# Reading a nanobody interface with the toxin RelE

The starting design is a 121-residue nanobody (VHH) modelled against the helices and a strand edge of its target, the addiction module toxin RelE from Actinomycetes.

Target sequence: MSWDVQFAPAAIRGLDRLPPRVVAAVVEFVTVTLPGNPYRMSKPLQGDLEGYYSARRGDYRVLFSLDEDRRVLLVGRIAHRADVYRPR

Starting design: EVQLLESGGGLVQPGGSLRLSCAASGFTIGDDWMSWVRQAPGKGPEWVSGISARRGNTYYADSVKGRFTISRDNSKNTLYLQMNSLRAEDTAVYYCARMNADIETVPSGYRGQGTLVTVSS

Co-folded model of the target and the binder:
Amino acid sequence: MSWDVQFAPAAIRGLDRLPPRVVAAVVEFVTVTLPGNPYRMSKPLQGDLEGYYSARRGDYRVLFSLDEDRRVLLVGRIAHRADVYRPR
Amino acid sequence: EVQLLESGGGLVQPGGSLRLSCAASGFTIGDDWMSWVRQAPGKGPEWVSGISARRGNTYYADSVKGRFTISRDNSKNTLYLQMNSLRAEDTAVYYCARMNADIETVPSGYRGQGTLVTVSS
Repeated sequence: MSWDVQFAPAAIRGLDRLPPRVVAAVVEFVTVTLPGNPYRMSKPLQGDLEGYYSARRGDYRVLFSLDEDRRVLLVGRIAHRADVYRPR
Repeated sequence: EVQLLESGGGLVQPGGSLRLSCAASGFTIGDDWMSWVRQAPGKGPEWVSGISARRGNTYYADSVKGRFTISRDNSKNTLYLQMNSLRAEDTAVYYCARMNADIETVPSGYRGQGTLVTVSS
């Protein structure tokens, strides 16, 4: 079952802040690998981030949500693991 | 209102070249992160290349780096993919894609219908 991948404004800003050499790997992961099996490739978040999921690619984390009715994977944030949970 | 129309696909021999075009309407192409995505018959989608909003930094999948060049012409509101040294593995339907989410846009408006590239000897 395929998922349509979309990027929220914060995720677009996250792409623009990545070191240039990792951009391709992160975009490929988010647009190809992750949508292939998002539940298996991620962990559900708890607390203030309940309803979101986190997946990892190297030192980077991808926060996203899933809309089952529309089959949309909405990427909410992309950031280094040290920063991705910070705006609590 | 947002539309993307791909063109320039066709049949080409290995080692050949093609230039794909993506005409955009309903938004300014230079304001958004744009990508080329391809899908080979019977396989899932593959991200090929991207160009960042405004600055126009370019990025490529390892499988096409050195052979493909993404560019845009803001005066024509058009995105391009120059494909050189084509291989059989590049056979796919190629789509241009607007990466930015738009809650006003139906899913069919974020990428076009695609253009078929067949690389065959």

Numbering runs sequentially along each chain, without an antibody scheme. On the helices, binder Trp33 in CDR1 rests against target Ile12, Leu15 and Val23 and hydrogen bonds to Asp16. The binder's framework Trp47 covers target Ala24 and Val27, and its CDR2 Tyr59 meets Val23. In CDR3, Met99 and Ala101 form backbone hydrogen bonds with target Phe7, while Asn100 touches target Ile12.

Each candidate alters the reference, meaning the best design so far. All structures and outcomes here are computed, and none is confirmed by experiment.

## The helical face and its border

The first candidate changes binder Trp33 to Val and Ser52 to Asn. Trp33 spans target Ile12, Leu15, Asp16 and Val23, while Ser52 only grazes Asp16. Would this candidate bind less well than the reference?

Prediction: Yes, far less well, with no reliable placement on the target. Losing the large ring is a plausible cause, though the two substitutions are not separated.

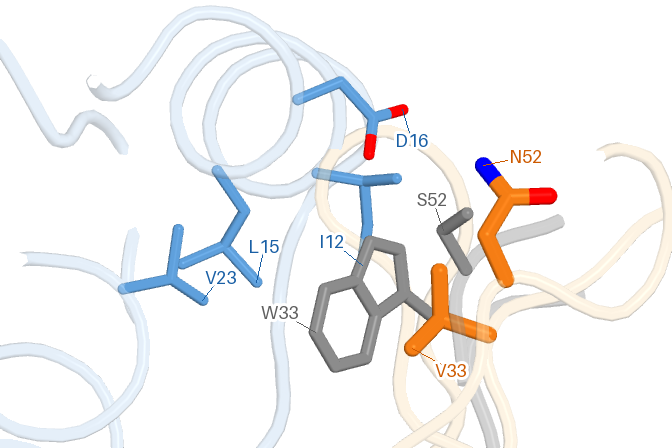
Trp33 to Val and Ser52 to Asn, overlaid on the reference pose, with old side chains gray, new ones orange, and target Ile12, Leu15, Asp16 and Val23 blue. The close-ups each come from a single predicted structure, whose polar contacts are dashed; the text follows the consensus of the predictions, so the two can differ.

Trp33 to Leu puts a different hydrophobic side chain at the same patch. What is it likely to do to binding?

Prediction: Likely diminish it greatly. No dependable complex emerges. Leucine offers less surface and cannot donate a side-chain hydrogen bond to target Asp16, so hydrophobicity alone seems insufficient.

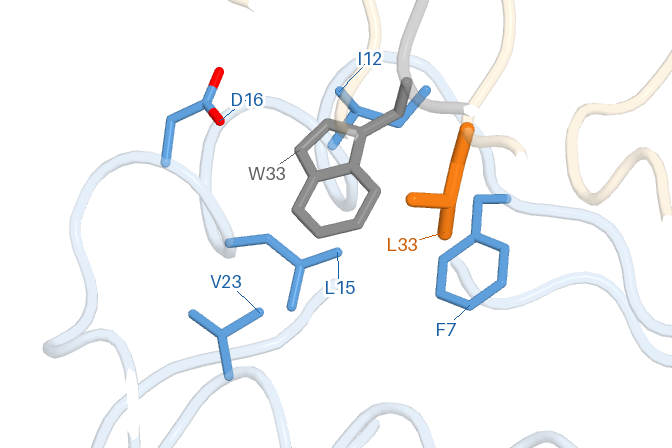
Trp33 to Leu, with target Phe7, Ile12, Leu15, Asp16 and Val23.

Binder Tyr59 leans on target Val23, and Met99 lies against target Phe7. Is a candidate with Tyr59 to Met and Met99 to Tyr predicted to bind more strongly?

Prediction: No, it appears to bind far more weakly. Its position is uncertain, and either substitution could be responsible.

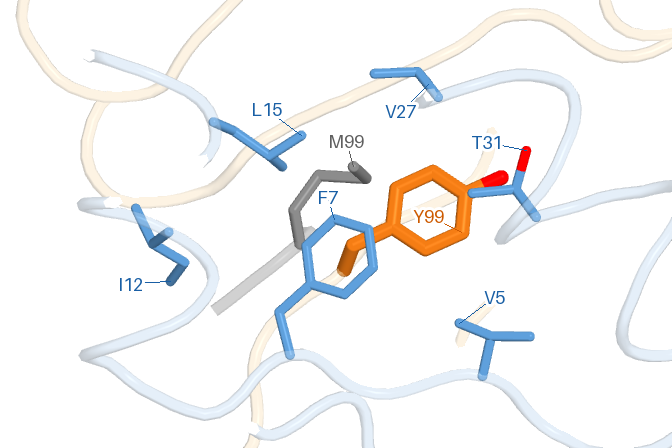
Met99 to Tyr, with target Val5, Phe7, Ile12, Leu15, Val27 and Thr31.

At those same contacts with target Val23 and Phe7, could Tyr59 to His with Met99 to Phe give a tighter hold?

Prediction: No, a looser hold. His59 still meets Val23, and Phe99 reaches target Phe7, Leu15, Val27 and Thr31. However, position 99 loses its backbone bond, and binder Asn100 leaves target Ile12. The ring may gain its contacts by displacing the loop.

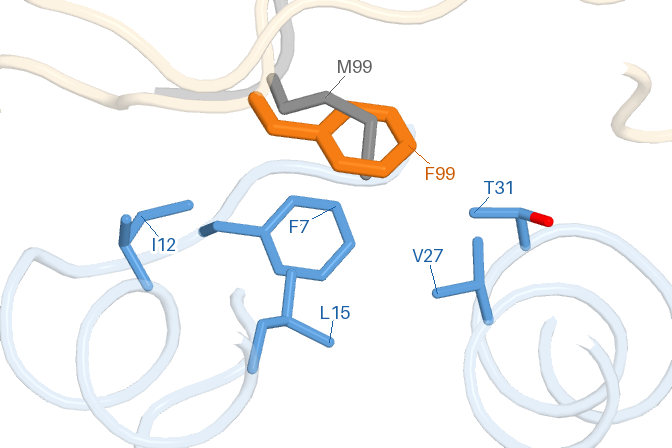
Met99 to Phe, with target Phe7, Ile12, Leu15, Val27 and Thr31.

Binder Trp33 hydrogen bonds to the acidic Asp16 of the target. With Trp33 to Arg, does the binder hold on more firmly?

Prediction: No, far less firmly, and without a trustworthy arrangement. Arginine could in principle pair with aspartate, but its charge probably suits the surrounding hydrophobic residues poorly.

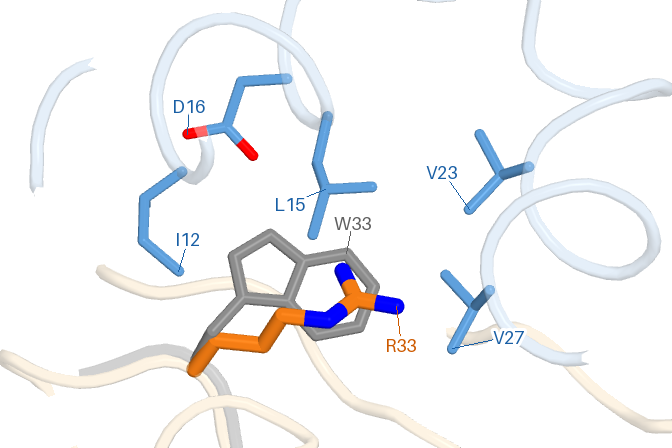
Trp33 to Arg, overlaid on the reference pose, with target Ile12, Leu15, Asp16, Val23 and Val27.

Asn100 to Tyr enlarges a binder residue that touches target Ile12. Would this candidate bind less well?

Prediction: Yes, less well. Its contacts cannot be read reliably, but the ring may be too bulky for this spot.

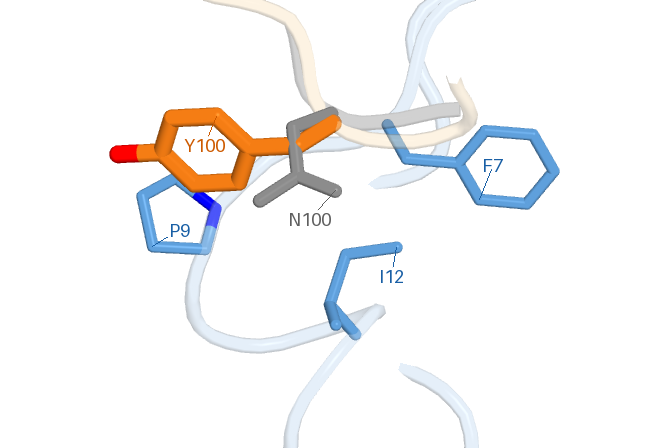
Asn100 to Tyr, with target Phe7, Pro9 and Ile12.

Tyr59 to Asp replaces the ring on target Val23 with a short acid. What is that likely to do to binding?

Prediction: Likely reduce it sharply. The binder has no clear placement, perhaps because a carboxylate makes a poor partner for valine. The starting design remains the reference.

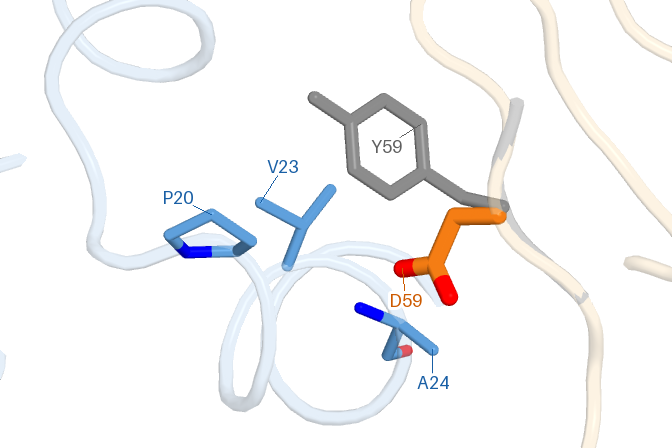
Tyr59 to Asp, overlaid on the reference pose, with target Pro20, Val23 and Ala24.

## CDR3 and the strand edge

Tyr110 to Phe removes a hydroxyl from a binder residue with no consistent target contact. Is this candidate predicted to bind more strongly?

Prediction: Yes, it appears to, and it becomes the reference. Phe110 has no consistent contact either, so its own contacts do not explain the gain.

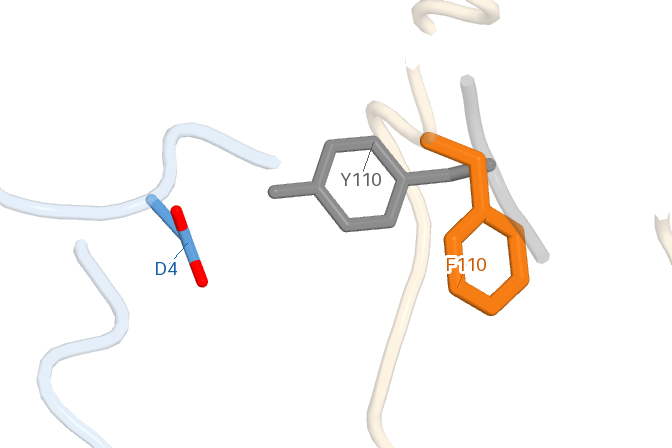
Tyr110 to Phe, with target Asp4.

In this reference, binder Met99 touches target Thr31 as well as Phe7 and keeps its backbone bond. Could Met99 to Phe alone tighten the hold?

Prediction: No, the hold is much looser. Phe99 adds target Leu15 and Val27, and binder Trp47 gains target Glu28. Yet binder positions 99 and 101 lose their backbone bonds to Phe7, and Trp33 and Asn100 lose target Ile12. The extra packing apparently cannot repay those losses.

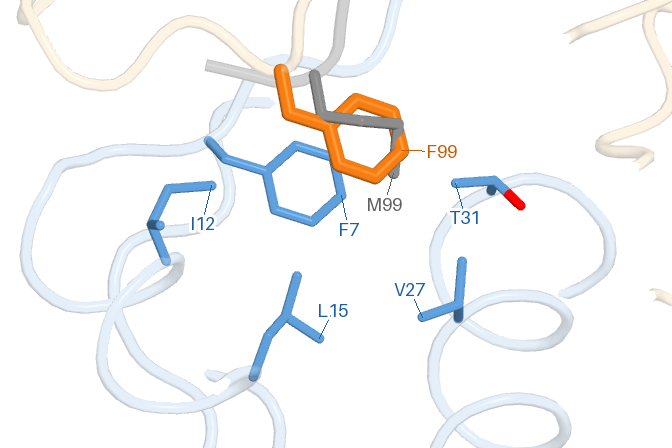
Met99 to Phe, with target Phe7, Ile12, Leu15, Val27 and Thr31.

Binder Ala101 bonds to the backbone of target Phe7, and Ser108 brushes target Gln6. With Ala101 to Leu and Ser108 to Leu, does the binder hold on more firmly?

Prediction: No, far less firmly, and the complex is poorly defined. Added bulk at either position may crowd the strand.

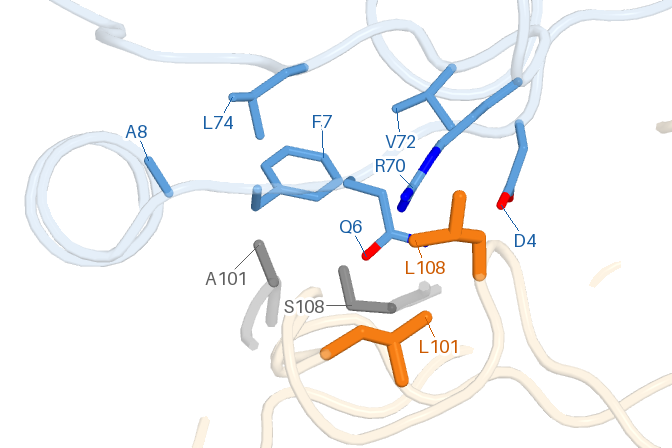
Ala101 to Leu and Ser108 to Leu, with target Asp4, Gln6, Phe7, Ala8, Arg70, Val72 and Leu74.

Another candidate combines Asp32 to Asn with Met99 to Phe. Binder Asp32 has no regular target partner, while Met99 meets target Phe7 and Thr31. Would it bind less well than the reference?

Prediction: No, about as well, and it is not carried forward. Here Phe99 keeps the backbone bond while touching target Phe7, Val27 and Thr31. Since Phe99 alone fares much worse, Asn32 seems to offset its cost, perhaps indirectly through loop shape.

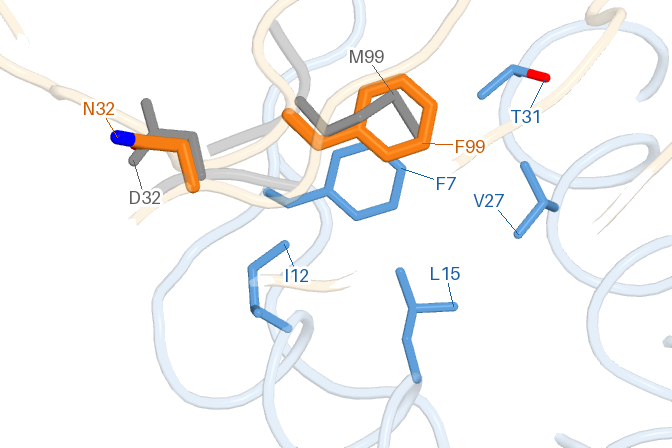
Met99 to Phe and Asp32 to Asn, with target Phe7, Ile12, Leu15, Val27 and Thr31.

Asn100 to Asp keeps the shape of the binder residue on target Ile12 and adds a negative charge. What is it likely to do to binding?

Prediction: Likely weaken it greatly. No credible binding geometry results, possibly because burying a charge against isoleucine is costly.

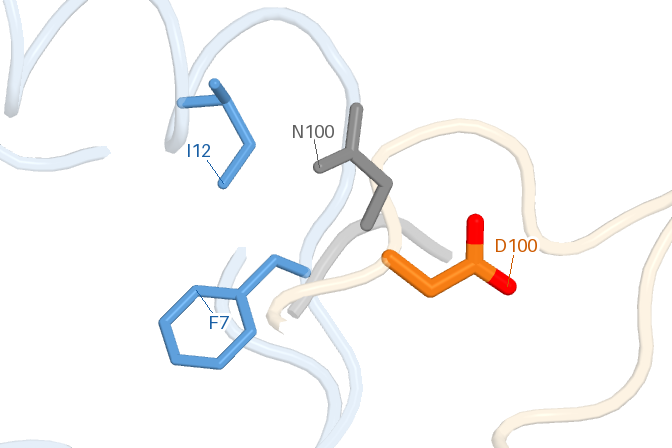
Asn100 to Asp, with target Phe7 and Ile12.

## CDR1 and CDR2 around target Val23

Trp33 to Asn puts a small amide where the binder's ring meets target Ile12, Leu15, Asp16 and Val23. Is this candidate predicted to bind more strongly?

Prediction: No, it appears far weaker, and its placement is unresolved. Asparagine can donate a hydrogen bond but probably cannot cover the hydrophobic patch.

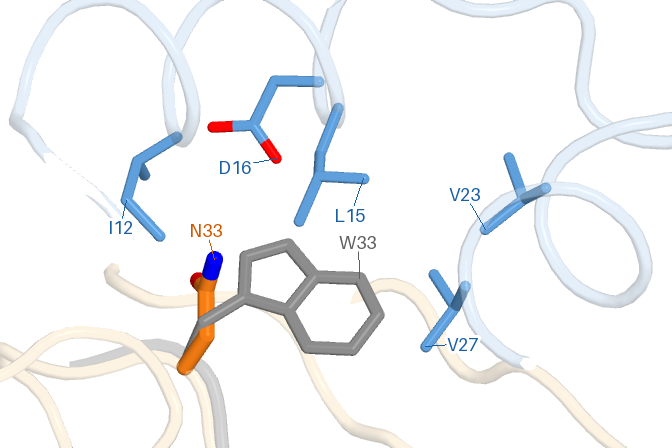
Trp33 to Asn, overlaid on the reference pose, with target Ile12, Leu15, Asp16, Val23 and Val27.

Tyr59 to Ile swaps the ring on target Val23 for a branched hydrocarbon. Could it give a tighter hold?

Prediction: No, a much looser one, with no convincing fit. Together with the other substitutions here, this suggests that tyrosine's reach or flat shape matters.

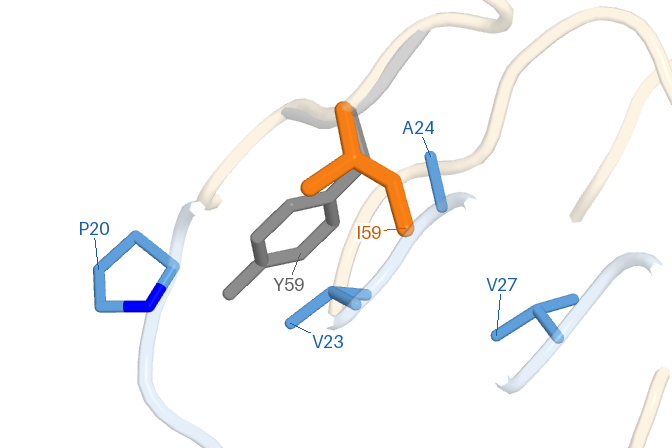
Tyr59 to Ile, overlaid on the reference pose, with target Pro20, Val23, Ala24 and Val27.

## The outer stretch of CDR3

Binder Val106 skims target Arg70, and Phe110 has no lasting contact. With Val106 to Ser and Phe110 to Tyr, does the binder hold on more firmly?

Prediction: Yes, more firmly, and this becomes the reference. Ser106 has no stable partner, while Tyr110 now lies against target Asp4 and Gln6 and hydrogen bonds to Gln6. This candidate differs from the starting design only by Ser106, so the serine may help the loop bring Tyr110 to the strand.

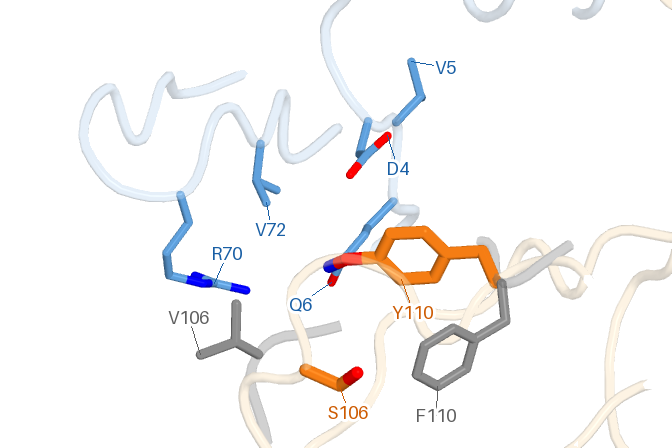
Phe110 to Tyr and Val106 to Ser, with target Asp4, Val5, Gln6, Arg70 and Val72.

Glu104 to Ser removes a charge from a binder residue with no persistent target contact. Would this candidate bind less well?

Prediction: No, it would bind better, and it becomes the reference. Ser104 also lacks a persistent contact, so the contacts leave the gain unexplained. A change in loop shape or overall charge is possible.

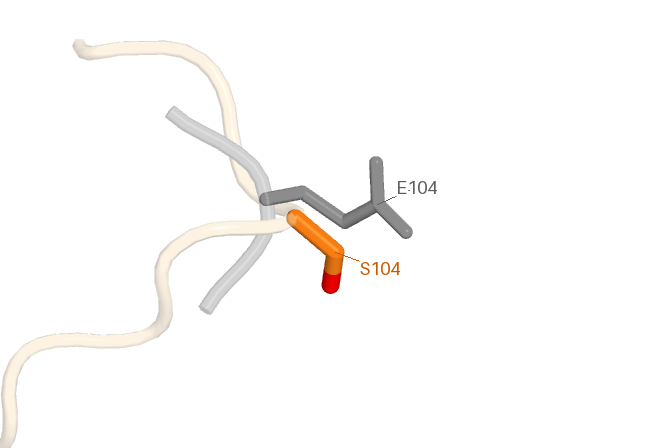
Glu104 to Ser, with no target residue close enough to be drawn.

## The interface as a whole

The best design carries Glu104 to Ser and Val106 to Ser, with Tyr110 restored. It is predicted to bind far better than the starting design, with moderate confidence in the modelled interface.

Final design: EVQLLESGGGLVQPGGSLRLSCAASGFTIGDDWMSWVRQAPGKGPEWVSGISARRGNTYYADSVKGRFTISRDNSKNTLYLQMNSLRAEDTAVYYCARMNADISTSPSGYRGQGTLVTVSS

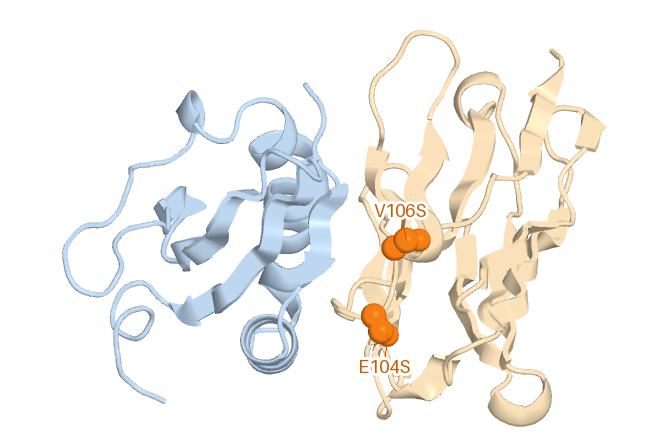
The final complex, with the target pale blue, the binder pale orange, and the changed side chains Ser104 and Ser106 as orange spheres.

On the target's helices, the predictions favor broad aromatic side chains. Binder Trp33 combines coverage of target Ile12, Leu15 and Val23 with a hydrogen bond to Asp16, and binder Tyr59 adds a ring against Val23. Binder Trp47, never varied here, covers target Ala24, Val27 and Glu28.

Along the strand, they favor a flexible Met99 and a small Ala101 bonded to the backbone of target Phe7, with a compact, neutral Asn100 beside target Ile12. Farther along CDR3, they favor small polar serines at 104 and 106, together with Tyr110 bonding to target Gln6.

The predictions argue against aliphatic or charged replacements at binder positions 33 and 59, a small amide at 33, and a large ring or negative charge at 100. They also disfavor bulk at 99 when it gains side-chain contacts at the expense of backbone hydrogen bonds.